Side-chain swaps in an antibody Fv designed against an actinomycete carrier domain-containing protein

A largely helical surface that mixes carboxylates with exposed aromatic and aliphatic side chains poses a double problem: a binder must cover the nonpolar groups without stranding the neighbouring charges away from water. The site considered here, on a carrier domain-containing protein from Actinomycetes, was such a surface, and the binder was an antibody Fv.

Target sequence: MTQTPSAEQISTRVRNTLRSVLGEALDAVADADELRERLGDRFDSLRAVECITRIEEEFGIEVDFVGHDVRYEFASLERIARFVNWQLEDQRAVEGSTAGGH

Starting Fv: VH: EVQLVESGGGLVQPGGSLRLSCAASGFRLSRYANNWVRQAPGKGLEWVGQIHDKLRDDTTHYAESVKGRFTISRDDSKNSLYLQMNSLKTEDTAVYYCARAYSRKDNKMYWGQGTTVTVSS VL: DIVMTQTPLSLSVTPGQPASISCKSSQSLLFLDILILLNWVLQKPGQSPQRLIYEASKRASGVPDRFSGSGSGTDFTLKISRVEAEDVGVYYCMQGLGPMTFGQGTKLEIK

A model of the two together, with the target as the first chain:
Amino acid sequence: MTQTPSAEQISTRVRNTLRSVLGEALDAVADADELRERLGDRFDSLRAVECITRIEEEFGIEVDFVGHDVRYEFASLERIARFVNWQLEDQRAVEGSTAGGH
Amino acid sequence: EVQLVESGGGLVQPGGSLRLSCAASGFRLSRYANNWVRQAPGKGLEWVGQIHDKLRDDTTHYAESVKGRFTISRDDSKNSLYLQMNSLKTEDTAVYYCARAYSRKDNKMYWGQGTTVTVSS
Amino acid sequence: DIVMTQTPLSLSVTPGQPASISCKSSQSLLFLDILILLNWVLQKPGQSPQRLIYEASKRASGVPDRFSGSGSGTDFTLKISRVEAEDVGVYYCMQGLGPMTFGQGTKLEIK
């Protein structure tokens, strides 16, 4: 079984990943704050899609923009971390049930 | 490997009831929105309803043609999706599929092979 | 519900000739101000539907470049530049903004 990162490790990696897109303005944003409210035009649709893409790359996950409700799940650092944790738990469940296909 | 297997179809009289099952493997149903879609003989695909993932409180939505008659539920311990069909009509005759769609990165929609429901006297 | 309307409902095409299918949605499929959540899927005889085009114009993995999608807002088009025998089946547009809903389908046949 592959080790799942701790909640703290996930939160740290999420913040670092988003900082690479949003810059130092993110440093003043609390984990529970809504990114759109705190960052305004700096967190526009293009940057939001970039953030999602970078999170997919960072954690090796695939995000379904509508099925996973990205407007809600990517609204704050806290929600992103929670979403990532759920996705990594889902990957572990798939790996644990023995992969027949690839 | 993601697999979805429907079962429970059969012949039923108008006004009757039937429960369809969808067993999932390769992913957890509770983590995704899951759909029922049907296809009447010689007709196109028609969305029937959806149950959202557990993170969004398992909310459900239904096509107008089935609202009030059909109920979607999920059993997480069995990783199975259900469609309870009541007050069946002849126009409910169709192959019923359970489905999970990814919208972004692959050339596949995850569908079962379907189960046939025939509503006839 | 978002209503998806396809035209034509059937096509009979000589191999090597182009084909074009139109889809109109009852409301805009723009998501996050930049993503157009319109899919084209093909159901070959006896098979489950498979996605050809996502985000209105992007080809799914393994889909030949003779397939192209275009459009924005509520009006969308799928084009096949040169129809081949393997392209037979029913083509659906499907919106991804809400729960899955489909156009009526366009049956493509070879003359």
């Amino acid at each position: 079984m592959t080790q799942t990162p701790s909640a703290e490790q996930i939160s740290t990696r999420v913040r670092n990943t988003l900082r690479s897109v949003l810059g130092e303005a993110l440093d003043a944003v609390a984990d529970a704050d809504e990114l759109r409210e705190r960052l305004g035009d700096r967190f526009d649709s293009l940057r939001a899609v970039e953030c999602i893409t970078r999170i997919e790359e960072e954690f090796g996950i695939e995000v379904d923009f509508v099925g996973h409700d990205v407007r809600y799940e990517f609204a704050s650092l806290e929600r992103i971390a929670r979403f990532v944790n759920w996705q990594l738990e889902d990957q572990r469940a798939v790996e644990g049930s023995t992969a027949g296909g690839h | 490997e993601v697999q979805l297997v429907e079962s429970g179809g059969g012949l039923v009289q108008p006004g009757g009831s039937l429960r369809l099952s969808c067993a999932a493997s390769g992913f957890r149903l509770s983590r995704y929105a899951n759909n029922w879609v049907r296809q009447a003989p010689g007709k196109g695909l028609e969305w029937v309803g959806q149950i959202h993932d557990k993170l969004r409180d398992d909310t459900t939505h239904y096509a107008e043609s089935v609202k009030g008659r059909f109920t979607i539920s999920r059993d997480d311990s069995k990783n199975s999706l259900y469609l309870q069909m009541n007050s069946l009509k002849t126009e409910d005759t169709a192959v019923y599929y359970c489905a999970r769609a990814y919208s972004r990165k692959d050339n596949k929609m995850y569908w079962g092979q379907g189960t046939t429901v025939t509503v006839s006297s | 519900d978002i209503v998806m309307t396809q035209t034509p409902l059937s096509l009979s095409v000589t191999p090597g000739q182009p084909a074009s299918i139109s889809c109109k949605s009852s409301q805009s499929l723009l998501f996050l101000d930049i993503l157009i959540l319109l899919n084209w899927v093909l159901q070959k005889p006896g098979q489950s539907p498979q996605r050809l085009i996502y985000e209105a114009s992007k080809r799914a993995s393994g889909v030949p470049d003779r397939f192209s999608g275009s459009g924005s807002g509520t009006d969308f088009t799928l084009k096949i530049s040169r129809v081949e025998a393997e392209d037979v089946g029913v083509y659906y547009c499907m919106q991804g903004l809400g729960p899955m809903t489909f156009g009526q389908g366009t049956k493509l046949e070879i003359k």

All structures and all changes in binding came from computation, not experiment. Each variant was made from, and compared with, the best design so far, called the incumbent. Numbering runs sequentially along each chain. Antibody residues are marked heavy-chain or light-chain, and unmarked residues belong to the target.

Variant 1. Light-chain F31→W enlarged an aromatic side chain in CDR-L1. The phenylalanine had no assignable partners, because the starting Fv could not be placed reliably on the target. Predicted affinity fell, and the swap was dropped. The variant's placement was also uncertain, leaving no structural explanation.

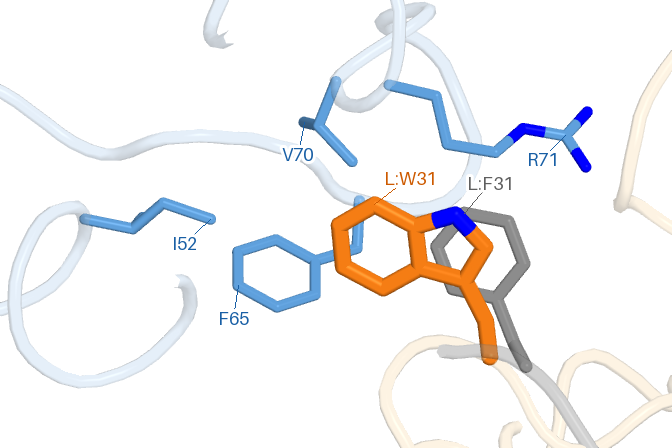
Light-chain F31→W is shown with target I52, F65, V70 and R71, with the old side chain gray, the new one orange and target residues blue. Only one of the repeated predictions is pictured each time, with dashes for its possible hydrogen bonds; a bond that most other predictions lack is treated as absent in the text.

Variant 2. Heavy-chain R28→N replaced a long cation in CDR-H1, whose contacts were likewise unknown, with a short neutral amide. This variant was predicted to bind worse than the starting Fv, which was retained. No dependable binding mode emerged, so the cause remained open.

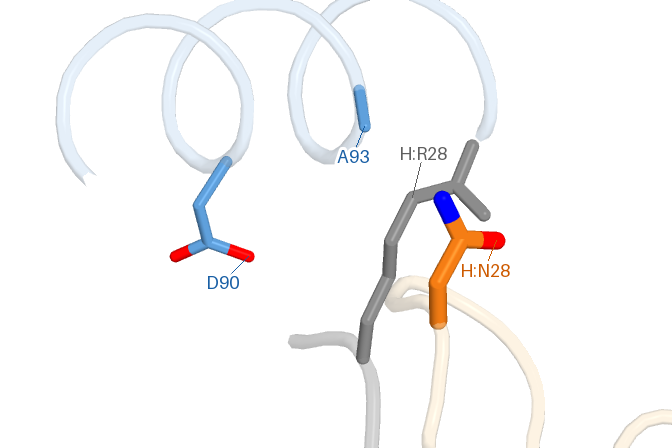
Heavy-chain R28→N is shown with target D90 and A93.

Variant 3. Heavy-chain R31→K kept the positive charge at another CDR-H1 position without defined partners, exchanging a guanidinium for a smaller ammonium group. Predicted affinity rose sharply, and the variant became the incumbent. The complex now had a well-defined arrangement. The lysine lay against W86 and Q87 and hydrogen-bonded to the backbone of W86 and E89, while its own backbone bonded to H68. Its slimmer side chain may have fitted along this helix more readily than arginine.

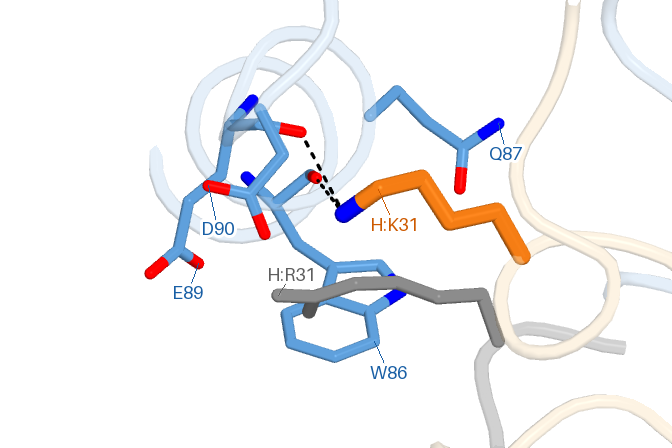
Heavy-chain R31→K is shown with target W86, Q87, E89 and D90.

Variant 4. Heavy-chain A101→G removed a methyl group from a CDR-H3 residue that had no persistent contact with the target. The swap was predicted to be beneficial and was carried forward. Glycine only grazed D64, but contacts shifted elsewhere. Heavy-chain R28 settled against D90, and heavy-chain K31 bonded to Q87 through its backbone and traded its hydrogen bond to E89 for a salt bridge. Packing of heavy-chain K54 on W86 and heavy-chain R56 on E73 was lost. The benefit was probably indirect, with a more flexible loop letting the Fv reseat itself.

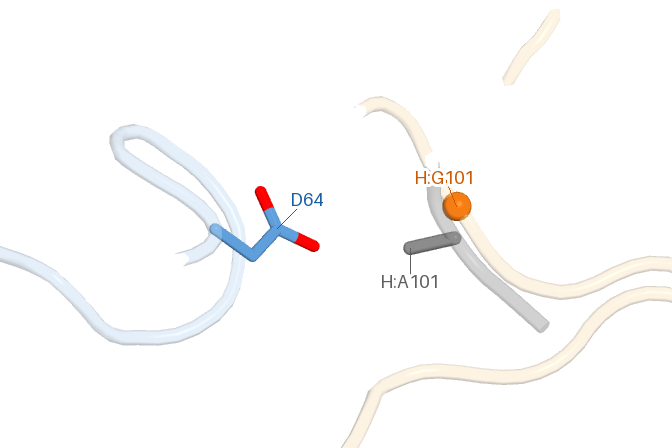
Heavy-chain A101→G is shown with target D64.

Variant 5. Heavy-chain D53→V put a branched hydrocarbon in CDR-H2, where aspartate had rested against W86. Predicted affinity fell steeply, and variant 4 remained the incumbent. Valine made only glancing contact with G67, H68 and W86, while heavy-chain R56 lost its packing on H68 and its hydrogen bonds to the G67 and H68 backbone. The aspartate may have organized the loop that presented this arginine, a role that added hydrophobicity would not replace.

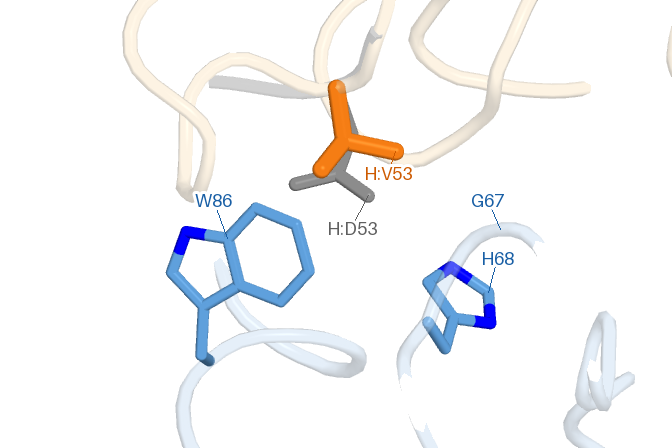
Heavy-chain D53→V is shown with target G67, H68 and W86.

Variant 6. Light-chain I34→V shortened a CDR-L1 side chain that touched S45, L46 and V49. The swap was predicted to be neutral and was not adopted. Valine still met S45 and L46 but no longer reached V49, suggesting that this contact contributed little.

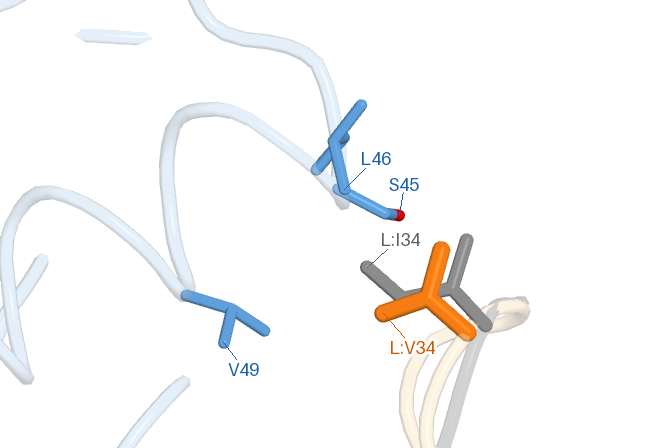
Light-chain I34→V is shown with target S45, L46 and V49.

Variant 7. Heavy-chain R56→Y replaced a CDR-H2 arginine that lay on H68, hydrogen-bonded to the backbone of G67 and H68, and formed a salt bridge with E73. The variant was predicted to bind far worse and was discarded. It could no longer be positioned with confidence. A neutral phenol plausibly could not substitute for a flexible cation serving both backbone carbonyls and a carboxylate.

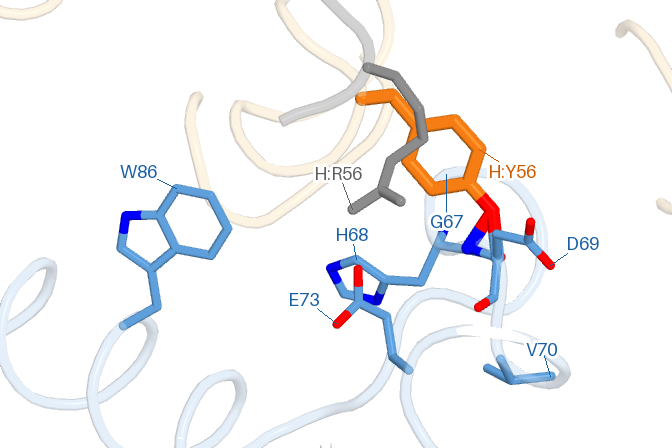
Heavy-chain R56→Y is shown with target G67, H68, D69, V70, E73 and W86.

Variant 8. Light-chain L37→H introduced a polar ring in CDR-L1, where leucine had only brushed V66. A large fall in predicted affinity left the incumbent in place. The binding mode became uncertain, which so marginal a contact did not explain. The leucine may instead have supported the antibody's own loop structure.

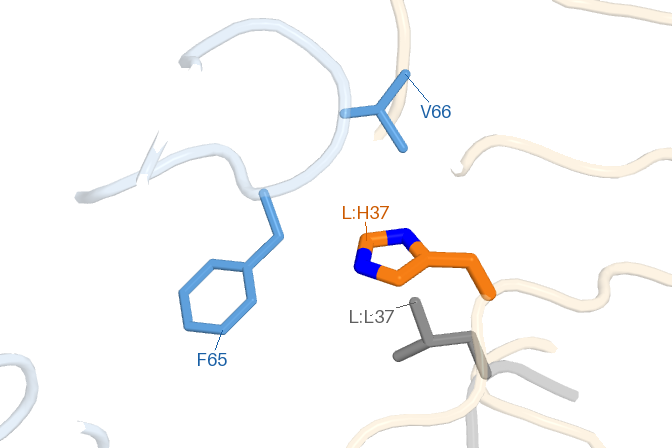
Light-chain L37→H is shown with target F65 and V66.

Variant 9. Heavy-chain H52→R/light-chain I34→V altered a CDR-H2 histidine that skimmed G67, together with the isoleucine that touched S45, L46 and V49. Predicted affinity rose, and both swaps entered the incumbent. The arginine hydrogen-bonded to the G67 backbone and paired with D69, while the valine packed only against S45. Heavy-chain R56 gained a salt bridge to D69 but gave up its bond to G67, and heavy-chain K31 lost its salt bridge to E89. Because the valine alone had been neutral in variant 6, the gain probably came from the arginine, whose reach and hydrogen-bond donors suited this stretch of the target.

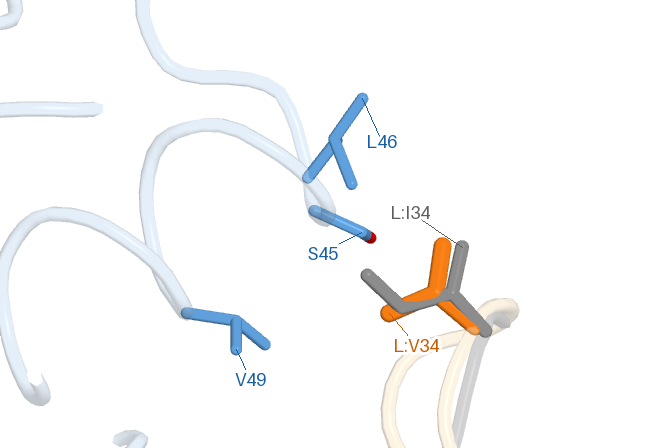
Light-chain I34→V is shown with target S45, L46 and V49.

Variant 10. Heavy-chain K31→E/S103→A reversed the charge of the lysine that engaged H68, W86 and Q87, and removed the hydroxyl from a CDR-H3 serine in faint contact with E62. The pair was predicted to be strongly deleterious and was rejected. Glutamate kept much of the packing and bonded to the Q91 backbone, but sat close to the like charge of D90. Alanine still grazed E62. Light-chain V34 gained L46, whereas the links from heavy-chain R56 to D69 (ionic), heavy-chain Y110 to E62 and light-chain F31 to V70 were lost. Repulsion from D90 was a likely cause, although neither swap was examined alone.

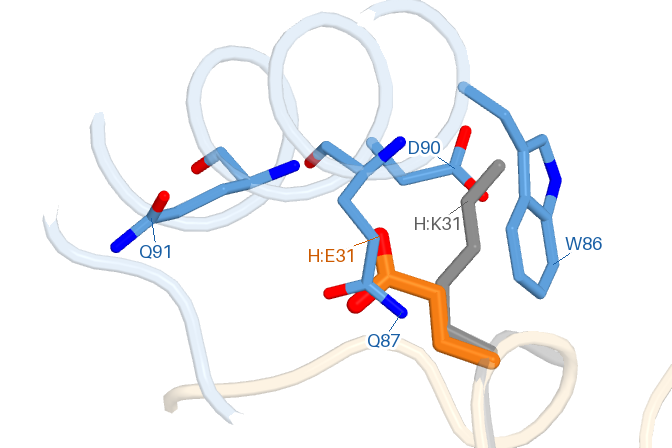
Heavy-chain K31→E is shown with target W86, Q87, D90 and Q91.

Variant 11. Heavy-chain G26→Q/L55→V changed a CDR-H1 glycine that scarcely reached V94 and a CDR-H2 leucine that leaned on W86. Predicted affinity was essentially unchanged, and neither swap was kept. Glutamine remained marginal at V94, valine preserved the W86 contact, and light-chain V34 picked up L46. The first position appeared peripheral, and a smaller aliphatic group seemed sufficient at the second.

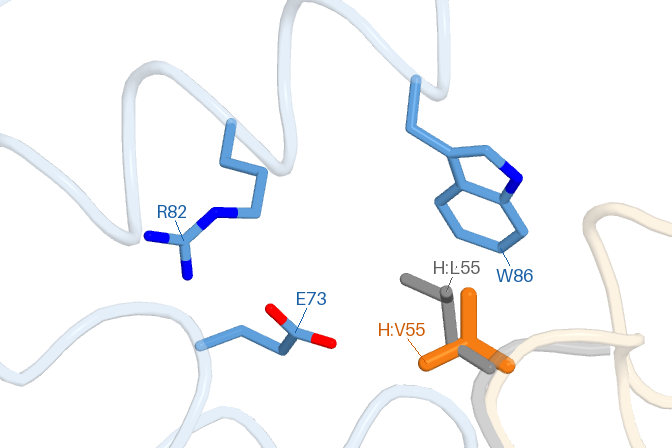
Heavy-chain L55→V is shown with target E73, R82 and W86.

Variant 12. Heavy-chain Y102→L removed a CDR-H3 aromatic ring that lightly touched D64. The variant was predicted to bind about as well as variant 9, which stayed the incumbent. Leucine touched D64 just as lightly, and light-chain V34 gained L46. Heavy-chain R52 and R56 both lost their salt bridges to D69, and light-chain D33 lost its hydrogen bond to S45, suggesting that these particular links were dispensable.

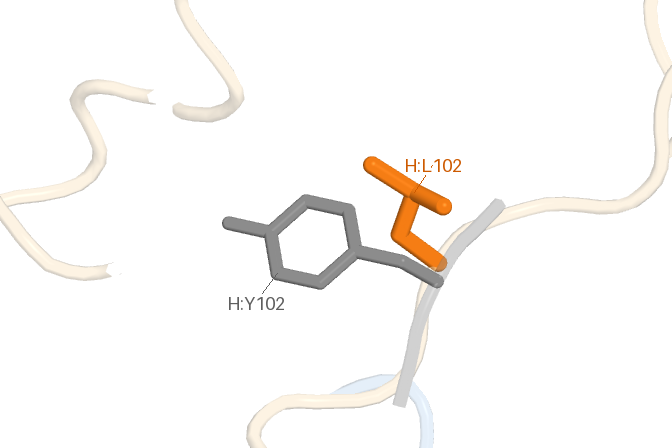
Heavy-chain Y102→L is shown with no target residue near enough to be drawn.

Variant 13. Heavy-chain Y32→K/light-chain D33→L changed CDR-H1 and CDR-L1 together. The tyrosine had packed against E62 and H68 and hydrogen-bonded to Q87 and the E62 backbone, and the aspartate had bonded to S45. Predicted affinity fell markedly, so both original residues were retained. Lysine kept the backbone bond and formed a salt bridge with E62, but lost the ring's packing and the bond to Q87. Leucine hardly met S45. The D69 salt bridges and the bond from heavy-chain Y110 to E62 also disappeared. The new ion pair apparently could not offset these losses, though the cost could not be divided between the swaps.

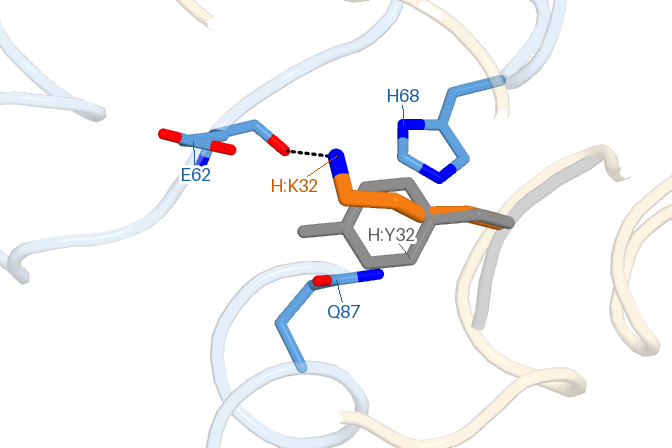
Heavy-chain Y32→K is shown with target E62, H68 and Q87.

Variant 14. Heavy-chain L55→Y placed an aromatic ring where leucine had rested on W86. The swap was predicted to be deleterious and was set aside. Tyrosine also lay on W86, and heavy-chain K105 gained a salt bridge to E56, but heavy-chain K31 lost its W86 packing and heavy-chain Y110 its bond to E62. Since valine had been tolerated here, the larger ring may have crowded the residues sharing the tryptophan.

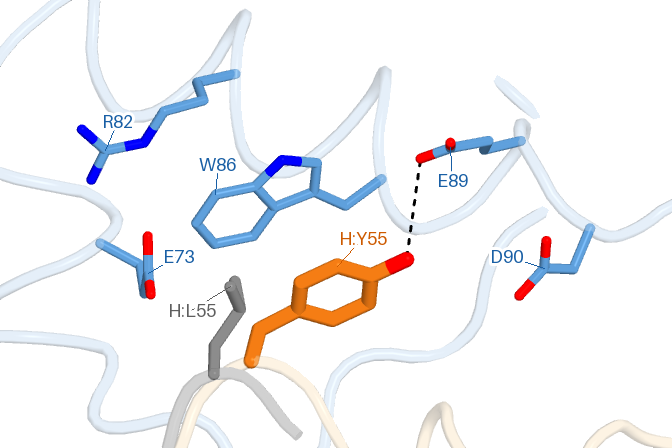
Heavy-chain L55→Y is shown with target E73, R82, W86, E89 and D90.

Variant 15. Light-chain F31→W was applied to the current incumbent, in which the phenylalanine nestled among F65, V66, V70 and R71. The resulting Fv was predicted to bind much worse and was not kept. Tryptophan retained only F65 and V70, and light-chain D33 lost its bond to S45. The indole was probably too bulky to seat fully on this patch, consistent with variant 1.

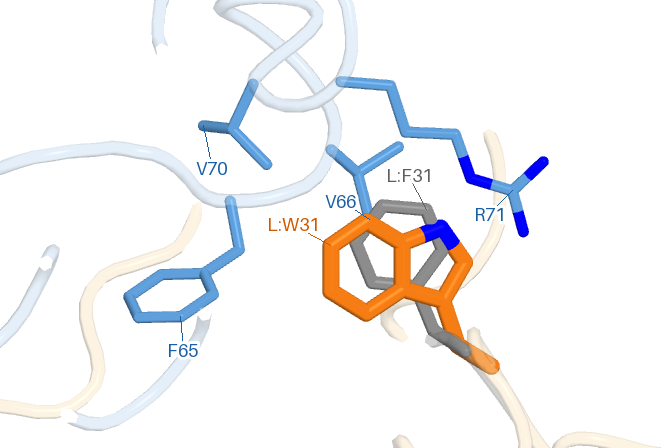
Light-chain F31→W is shown with target F65, V66, V70 and R71.

Variant 16. Heavy-chain R56→Y replaced an arginine that by now bonded to the H68 backbone, lay along H68, D69 and E73, and paired with both carboxylates. Predicted affinity fell a long way, and the incumbent stood. Tyrosine kept the backbone bond, packed against H68 and D69 and hydrogen-bonded to E73, but offered no ion pair, and heavy-chain R52 lost its salt bridge to D69. Together with variants 7 and 12, this suggested that charge pairing with E73 mattered particularly.

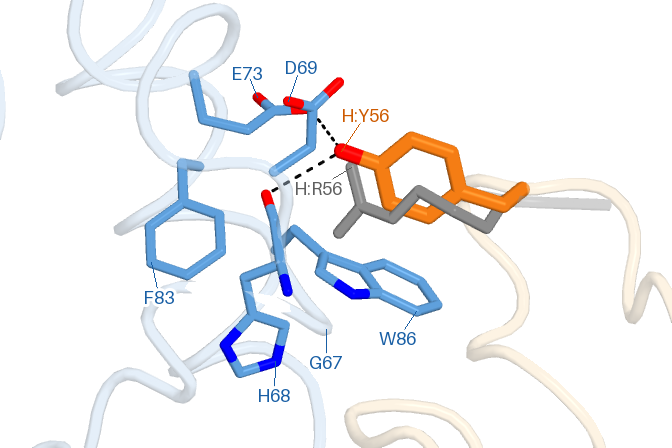
Heavy-chain R56→Y is shown with target G67, H68, D69, E73, F83 and W86.

Variant 17. Heavy-chain R28→W put an indole where arginine had lain against D90 and V94. The swap was predicted to be neutral and was not taken up. Tryptophan moved onto Q91, R92 and A99, while heavy-chain K31 gained a bond to the Q87 backbone and light-chain V34 met L46. Given the result with asparagine in variant 2, albeit in a different background, side-chain size may have mattered more here than charge.

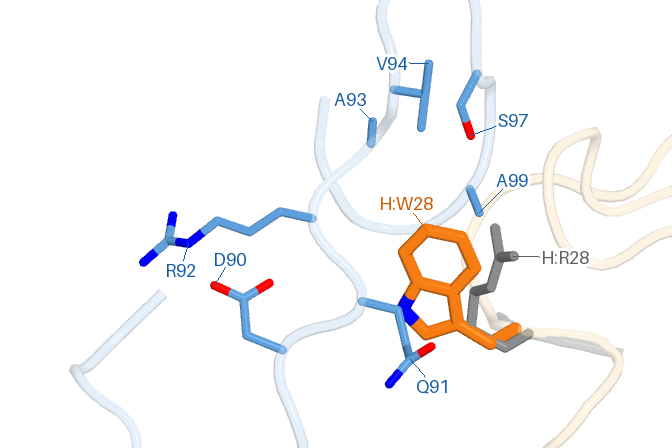
Heavy-chain R28→W is shown with target residues including D90, Q91, R92, V94 and A99.

The best design overall was variant 9, which carried heavy-chain R31→K/H52→R/A101→G and light-chain I34→V. It was predicted to bind far better than the starting Fv, through a confidently modelled interface.

Final Fv: VH: EVQLVESGGGLVQPGGSLRLSCAASGFRLSKYANNWVRQAPGKGLEWVGQIRDKLRDDTTHYAESVKGRFTISRDDSKNSLYLQMNSLKTEDTAVYYCARGYSRKDNKMYWGQGTTVTVSS VL: DIVMTQTPLSLSVTPGQPASISCKSSQSLLFLDVLILLNWVLQKPGQSPQRLIYEASKRASGVPDRFSGSGSGTDFTLKISRVEAEDVGVYYCMQGLGPMTFGQGTKLEIK

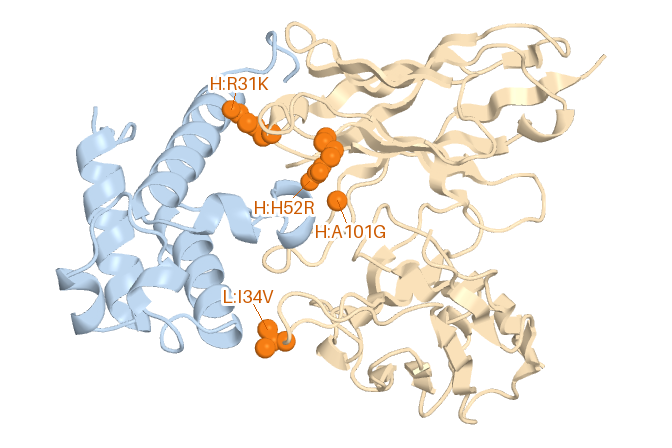
The whole final complex is shown with the target pale blue, the binder pale orange and the side chains that differ from the start as orange spheres.

Against this target, the predictions favored long cations at specific heavy-chain positions: lysine at 31 along W86 and Q87, and arginines at 52 and 56 facing the G67–H68 backbone and the nearby carboxylates. They also favored heavy-chain D53 and G101, probably for loop shape, and a modest aliphatic residue at heavy-chain 55 against W86. The nonpolar patch of F65, V66 and V70 was better served by phenylalanine than tryptophan at light-chain 31, with light-chain L35 covering V49 and F65. Heavy-chain Y32, R100 and Y110 engaged E62, although their separate contributions were not established. Heavy-chain 26, 28 and 102 and light-chain 34 allowed some latitude. The predictions argued against larger rings at light-chain 31 or heavy-chain 55, tyrosine at heavy-chain 56, valine at heavy-chain 53 and histidine at light-chain 37. On the weaker evidence of paired swaps, they also disfavored an acid beside D90 and the loss of the heavy-chain Y32 ring.